# Reading a minibinder's interface with glutathione S-transferase

The binder covers a surface of helices and loops on glutathione S-transferase from Pseudomonadota, where lysines and arginines lie among hydrophobic side chains.

Target sequence: MLQLYGNSKSRAMRCLWMVEEVGRPYQLVEKTTRADDLQTAEYLRLNPNARIPTLVDGDLVLWESMAINLYLAQKYDGSMHCTSPEVLGLAAQWSFWAMLEVEHLLLNLLEHRALLAEFARDASAVERNELLLKKPLSVLNDALAGCDYLAGNSFTVADLNVASILVWGKMARLDFSAYPNLTRWLNACLARPAFVRVRDQARRK

Starting 80-residue minibinder: KHPVDIFLDVFYFLFWAQDLGESEEEFAEGMDEDSRAMFLGFVKEAGDDLTLGEVSDLFFKNIIKDPELEEQYLQAIDNL

In silico complex, binder last:
């Protein structure tokens, strides 16, 4: 039985979306983001970083959301299955790029716009993160010029991994209007039935 | 349900699920009675007039009066 540790309101959503696209039976093992839930001896034996998500597939225990999704794309048959070195290379490229160039800017924006207490928020940090996001958003928008998807003609794990990170941008009320190709592509990704099912899981918990 | 988890549910609902047309009653379906009452109370207090930052300030005013709870919240958002 495929087991995913996490919840749909965190980074684990990225992997919940992927297992829904793969269409195999899986068990969601609920974990919160609270330190007292993640720093138990039992969980640390699965994920020594005390973070979510973690995947268990038979004897394999795997963490890092992008790595989990790349693994799932290669192992299981169906619409997400890919063993093409070219597509996997592009998927890895976009996955590392999103994690290194984009994710922290979106999280900082969300923190300073909403999540932190008033005394800890910095309006200059909001302005700075919005400015710094212009380049990576332009890179993504230009890559989607004349292309429906990031790694070819169909939706792949490359699209899923990047789009799942950009959900934080929508939650933080980032304005995507300057990026029409990105906007078209993101709307298409988030309209997929598998993503909608992940949202439905969030409200049922 | 732990108060930190309830507050994160409030943020997720207000910033994401509500924009998609979900009602607070539908989102809270399946919560225990105490958790649902707290969740719905915060959503009602937020209303349509509060900014995103003002919702967080309401949480700190009404739930995190204990330094231990504040620390638990800050760790939880780091792990999102």
């Amino acid at each position: 039985m495929l087991q995913l540790y996490g919840n749909s309101k965190s980074r684990a959503m990225r992997c919940l979306w992927m297992v829904e696209e793969v269409g195999r039976p899986y068990q969601l093992v609920e974990k919160t983001t609270r330190a007292d839930d993640l720093q138990t001896a039992e969980y640390l034996r699965l994920n020594p970083n005390a973070r979510i998500p973690t995947l268990v597939d038979g004897d394999l225990v795997l963490w890092e959301s992008m790595a989990i999704n790349l693994y799932l794309a290669q192992k299981y048959d169906g619409s997400m299955h890919c063993t093409s070195p070219e597509v996997l290379g592009l998927a890895a490229q976009w996955s590392f790029w999103a994690m290194l160039e984009v994710e922290h800017l979106l999280l900082n924006l969300l923190e300073h716009r909403a999540l932190l207490a008033e005394f800890a928020r910095d309006a200059s940090a909001v302005e700075r993160n919005e400015l710094l996001l212009k380049k990576p958003l332009s890179v993504l928008n230009d890559a989607l010029a004349g292309c429906d998807y990031l790694a070819g003609n169909s939706f792949t794990v490359a699209d899923l991994n990047v789009a799942s990170i950009l959900v934080w941008g929508k939650m933080a009320r980032l304005d995507f209007s300057a990026y029409p190709n990105l906007t078209r592509w993101l709307n298409a990704c988030l309209a997929r039935p598998a993503f909608v099912r992940v949202r439905d899981q969030a409200r049922r918990k | 349900k732990h108060p930190v988890d309830i507050f994160l549910d409030v943020f997720y609902f207000l910033f994401w699920a509500q924009d998609l047309g979900e009602s607070e009653e539908e989102f809270a379906e399946g919560m225990d009675e105490d958790s649902r009452a707290m969740f719905l109370g915060f959503v009602k207090e937020a209303g349509d007039d509060l900014t995103l930052g003002e919702v967080s300030d309401l949480f700190f005013k009404n739930i995190i009066k204990d330094p231990e709870l504040e620390e638990q919240y800050l760790q939880a958002i780091d792990n999102l």

All structures and binding outcomes here are computed predictions, and none comes from an experiment. Each design edits the reference, meaning the best design so far, initially the starting sequence.

## Design 1

Problem: Binder I77, in helix 5, rests against target L115. Is I77M predicted to improve on the reference?

Solution: No, the two are roughly equal, and the reference stays. Methionine keeps target L115 and also reaches L116, suggesting that either hydrophobic side chain serves here.

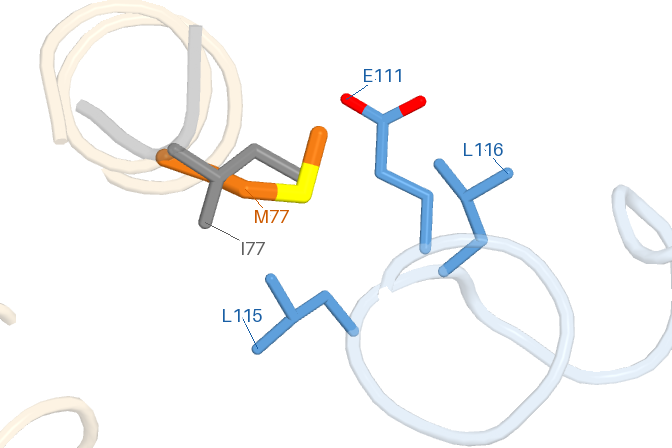
I77M is shown with the old side chain gray, the new one orange, and target E111, L115 and L116 blue. Dashes in these pictures mark polar contacts in a single prediction; the description keeps to bonds found in a majority of the models.

## Design 2

Problem: Binder F15 hydrogen-bonds through its backbone to target R173, and W16 lies against target V167, K170, M171 and F195. Binder S56 hydrogen-bonds to the target backbone at A114, L115 and L116, while A76 touches target T33 and R34, its backbone bonding to T33. What do F15L, W16Q, S56E and A76D together do to binding?

Solution: They greatly weaken predicted binding and are dropped. The binder cannot be placed reliably, so its new contacts are unknown. Lost aromatic packing or crowding at formerly small residues could contribute, but no single edit can be blamed.

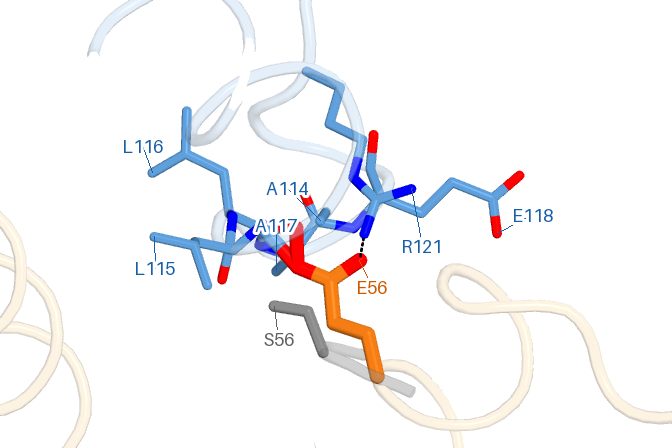
S56E is shown with target A114, L115, L116, A117, E118 and R121.

## Design 3

Problem: Binder D19, in helix 1, forms a salt bridge with target R173. Would D19N be expected to raise or lower binding?

Solution: Neither; predicted binding is about level, and the reference stays. Asparagine only grazes target R173, which also loses its bond to the backbone of binder F15. These interactions appear dispensable.

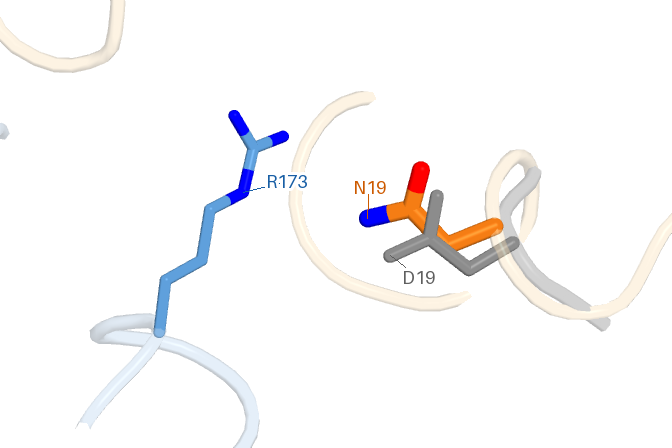
D19N is shown beside target R173.

## Design 4

Problem: Binder E22, in a loop, lies against target R203 and forms a salt bridge with it. Is it true that E22D would impair recognition?

Solution: No, predicted recognition improves, and E22D enters the reference. Aspartate keeps the same interactions. Its shorter side chain may cost less flexibility to hold in place, though the contacts alone do not explain the gain.

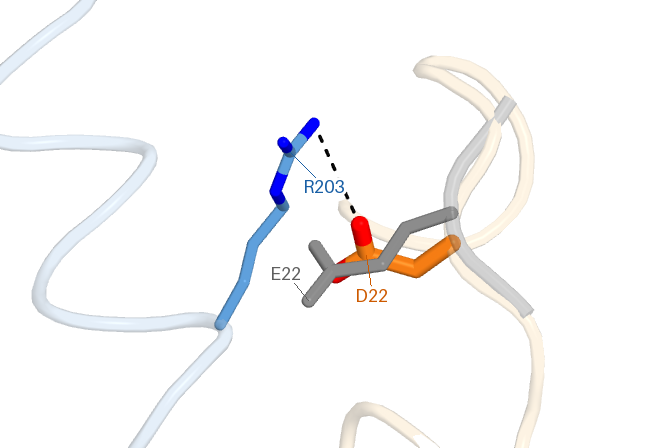
E22D is shown beside target R203.

## Design 5

Problem: The binder's terminal L80 shares a backbone-to-backbone hydrogen bond with target R11. Would one expect the L80Q variant to bind less well than the reference?

Solution: Yes, weaker binding is expected, so leucine stays. Glutamine keeps that bond and adds hydrogen bonds to target T33 and the K9 backbone. These may not repay the cost of stripping water from an amide that replaces a hydrophobic group.

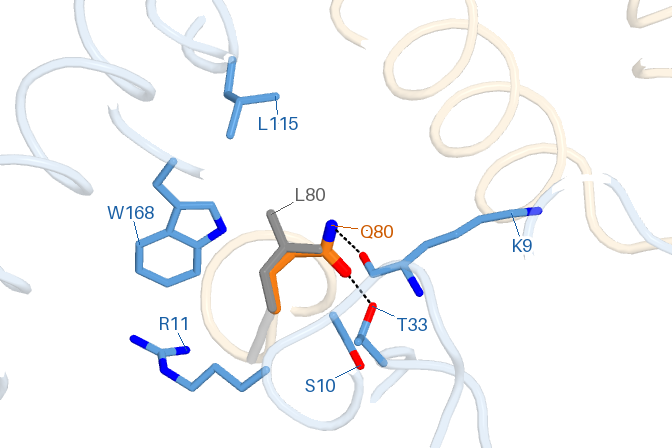
L80Q is shown among target K9, R11, T33 and W168.

## Design 6

Problem: Binder I77 still contacts target L115. Is I77H predicted to be an improvement?

Solution: No, it is a step backward, and isoleucine stays. Histidine touches target L115 and hydrogen-bonds to E111, while binder L52 loses contact with target A114. Since methionine is tolerated, the position probably prefers a nonpolar chain to a polar ring.

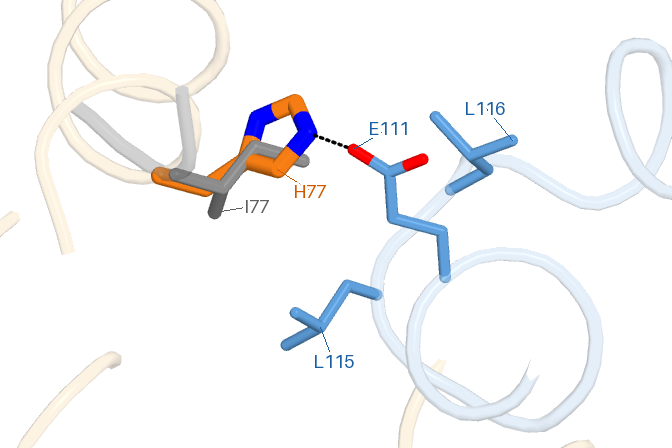
I77H is shown with target E111, L115 and L116.

## Design 7

Problem: Binder D5, in helix 1, sits against target T32 and R34, forming a salt bridge with the arginine. What does D5H do to binding?

Solution: It weakens predicted binding sharply and is discarded. Histidine touches the same residues without the salt bridge, and binder F15 loses its backbone bond to target R173. The missing negative charge is the likeliest cause.

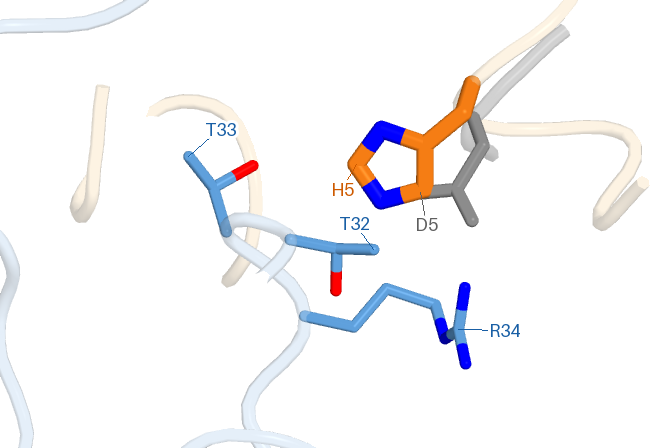
D5H is shown with target T32, T33 and R34.

## Design 8

Problem: Binder L80 meets target R11 backbone to backbone. Relative to the reference, would L80S be expected to raise or lower binding?

Solution: Lower it, most likely, so the edit is dropped. The backbone bond survives, leaving no contact change to explain the loss. With both glutamine and serine disfavored, leucine's hydrophobic character probably matters.

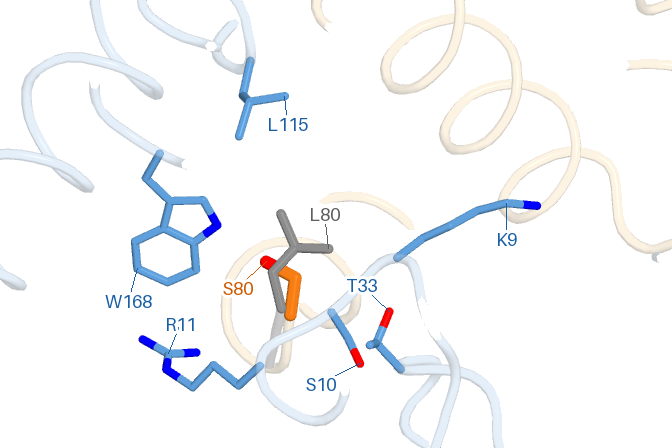
L80S is shown among target S10, R11, L115 and W168.

## Design 9

Problem: Binder E54, in helix 4, makes no lasting contact with the target. The claim is that E54L would impair recognition. True?

Solution: Not true; predicted recognition holds steady, and the reference is unchanged. Leucine also stays clear of the target, which probably explains why such different chemistry matters so little.

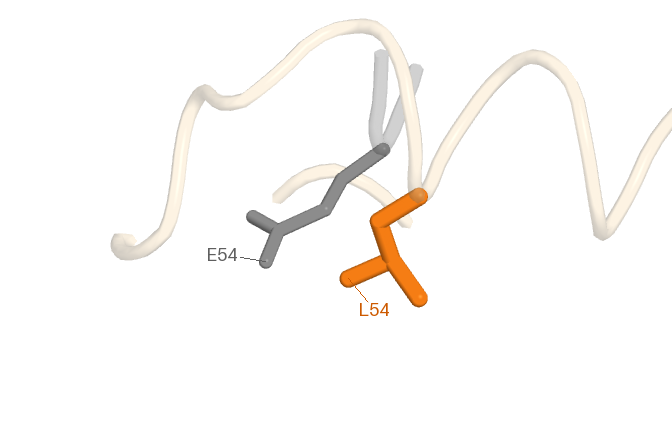
E54L is shown with no target residue close enough to draw.

## Design 10

Problem: Binder E24, in helix 2, has no regular partner on the target. Would one anticipate weaker binding with E24S?

Solution: No, far better binding is predicted, and E24S joins E22D in the reference. Serine has no partner either, but the interface shifts. Binder D9 settles against target K9, binder F13 gains target A202, and binder Y12 trades target A202 for M171. Binder K1 escapes the like charge of target K9, while binder F11 loses target L110. The benefit seems indirect, perhaps through how the binder sits.

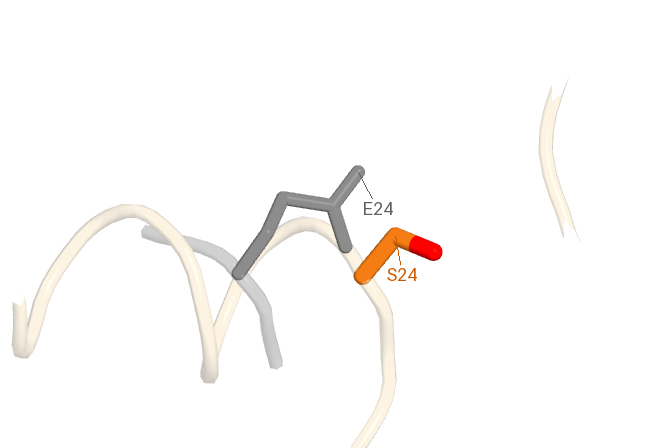
E24S is shown with the old binder laid onto the new pose and no target residue near enough to draw.

## Design 11

Problem: Binder F60, in helix 4, covers target L116 and A117. Is F60V predicted to improve on the reference?

Solution: No, it is a large step backward and is set aside. Valine retains only target A117. Binder D9 loses its packing against target K9, binder F13 leaves target A202 and R203, and binder K1 again nears target K9. The smaller side chain may unsettle the pose in this background.

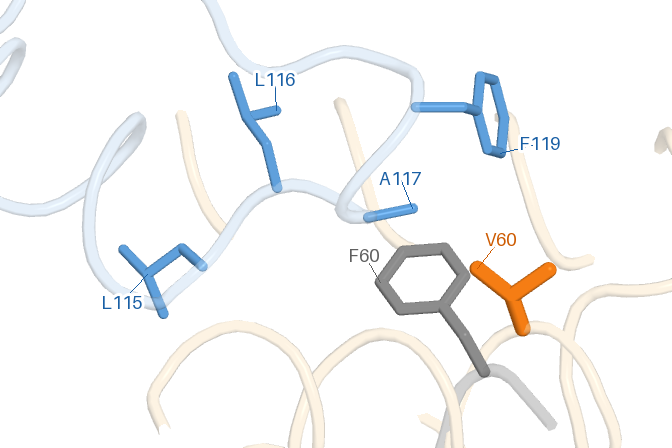
F60V is shown with target L115, L116, A117 and F119.

## Design 12

Problem: Binder F15, in helix 1, now leans on target K170 and M171. What does F15A do to binding?

Solution: It greatly weakens predicted binding, so phenylalanine stays. Alanine keeps target M171 but loses K170, and the binder backbone gains bonds to target R173. Binder Y12 loses target M171, and binder F13 loses target A202 and R203. The ring probably provides a broad nonpolar surface that helps seat the helix.

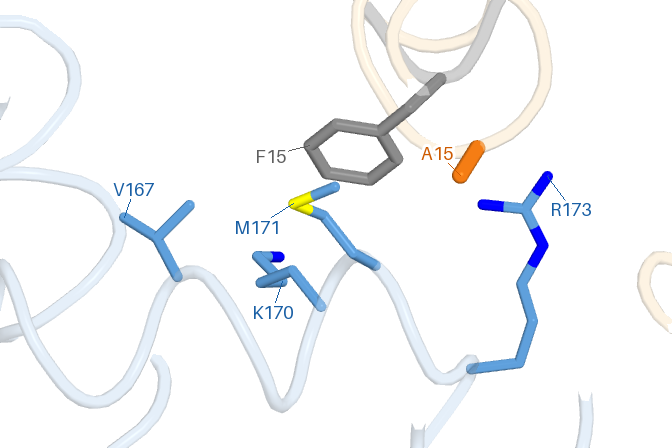
F15A is shown with target V167, K170, M171 and R173.

## Design 13

Problem: Binder F13, in helix 1, touches target K9, A202, R203 and R204, and binder F60 covers target L116 and A117. Binder F27, in helix 2, has no stable target contact, and E70, in helix 5, just brushes target F119. Would F13D, F27L, F60V and E70H together be expected to raise or lower binding?

Solution: Raise it, most likely, and all four enter the reference. Binder D13 forms a salt bridge with target K9, and V60 meets target A117 and F119, while binder L27 and H70 have no steady partners. Binder F11 regains target L110, and binder Y12 and S56 gain hydrogen bonds to target W168 and the L115 backbone, respectively. The new charge pair may help, but no edit can be credited alone. F60V, harmful by itself, evidently depends on its context or is outweighed.

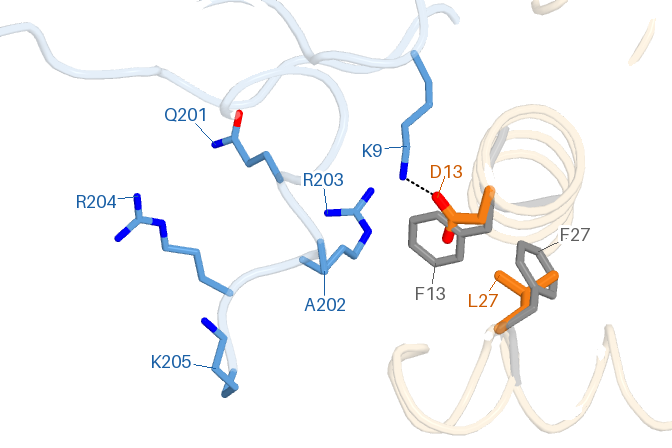
F13D and F27L are shown with target K9 and Q201 through K205.

## Design 14

Problem: Binder G53, in helix 4, hydrogen-bonds through its backbone to target R121. Is it true that G53A would impair recognition?

Solution: No, predicted recognition is about the same, and glycine stays. Alanine preserves the bond, which needs no side chain. Binder S56 loses its bond to target L115, and binder I77 and L80 lose target L116 and W168, respectively, apparently at little net cost.

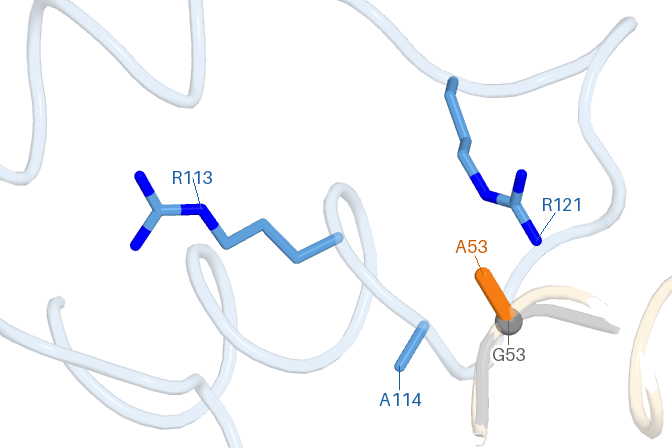
G53A is shown with target R113, A114 and R121.

## Design 15

Problem: Binder Y12, in helix 1, lies against target K9 and M171 and hydrogen-bonds to W168. Would one expect the Y12F variant to bind less well?

Solution: No, comparable binding is expected, and the reference stands. Phenylalanine keeps target K9 and M171 and rests against W168. Binder L80 gains target L115, while binder F11 and I77 lose target L110 and L116, respectively. The hydroxyl appears dispensable when the ring remains.

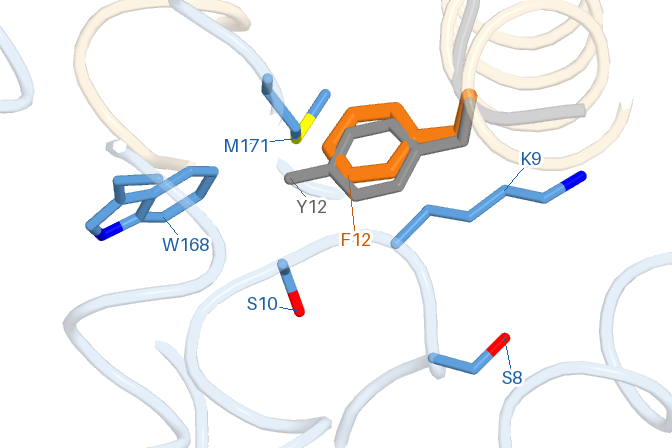
Y12F is shown with target K9, W168 and M171.

## What the target wants

The best design overall is design 13, which carries F13D, E22D, E24S, F27L, F60V and E70H and is predicted to bind far better than the start.

Final sequence: KHPVDIFLDVFYDLFWAQDLGDSSEELAEGMDEDSRAMFLGFVKEAGDDLTLGEVSDLFVKNIIKDPELHEQYLQAIDNL

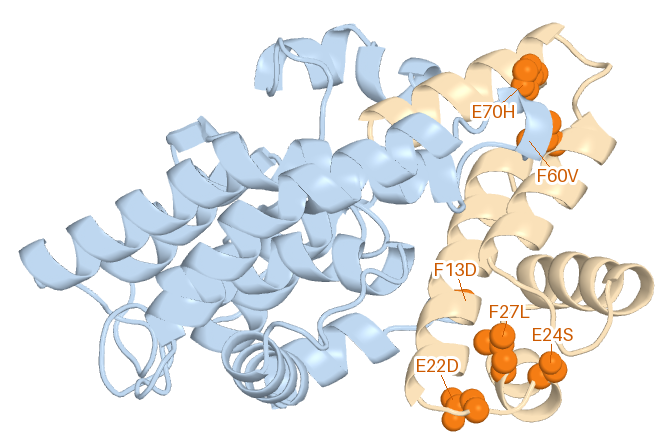
The final complex is shown with the target pale blue, the binder pale orange, and side chains that differ from the start as orange spheres.

The predictions favor an acidic side chain at binder position 5, facing target R34. Binder D9 and D13 pair with target K9 in the final model, though neither is tested alone. Not every salt bridge matters equally, since binder position 19 tolerates a neutral amide.

They also favor a large hydrophobic side chain at binder position 15, against target K170 and M171, a nonpolar chain at 77, beside target L115, and leucine at 80, near target W168. Either tyrosine or phenylalanine serves at binder position 12. Binder W16, S56 and A76 are worth preserving, although they are changed only as part of a group. Outside the final contact surface, aspartate at binder position 22 and especially serine at 24 are favored over glutamate.

The edits to avoid, on these predictions, are removing the charge at binder position 5, cutting 15 down to alanine, placing polar residues at 77 or 80, and shrinking F60 to valine on its own. An added hydrogen bond does not necessarily make up for lost hydrophobic character.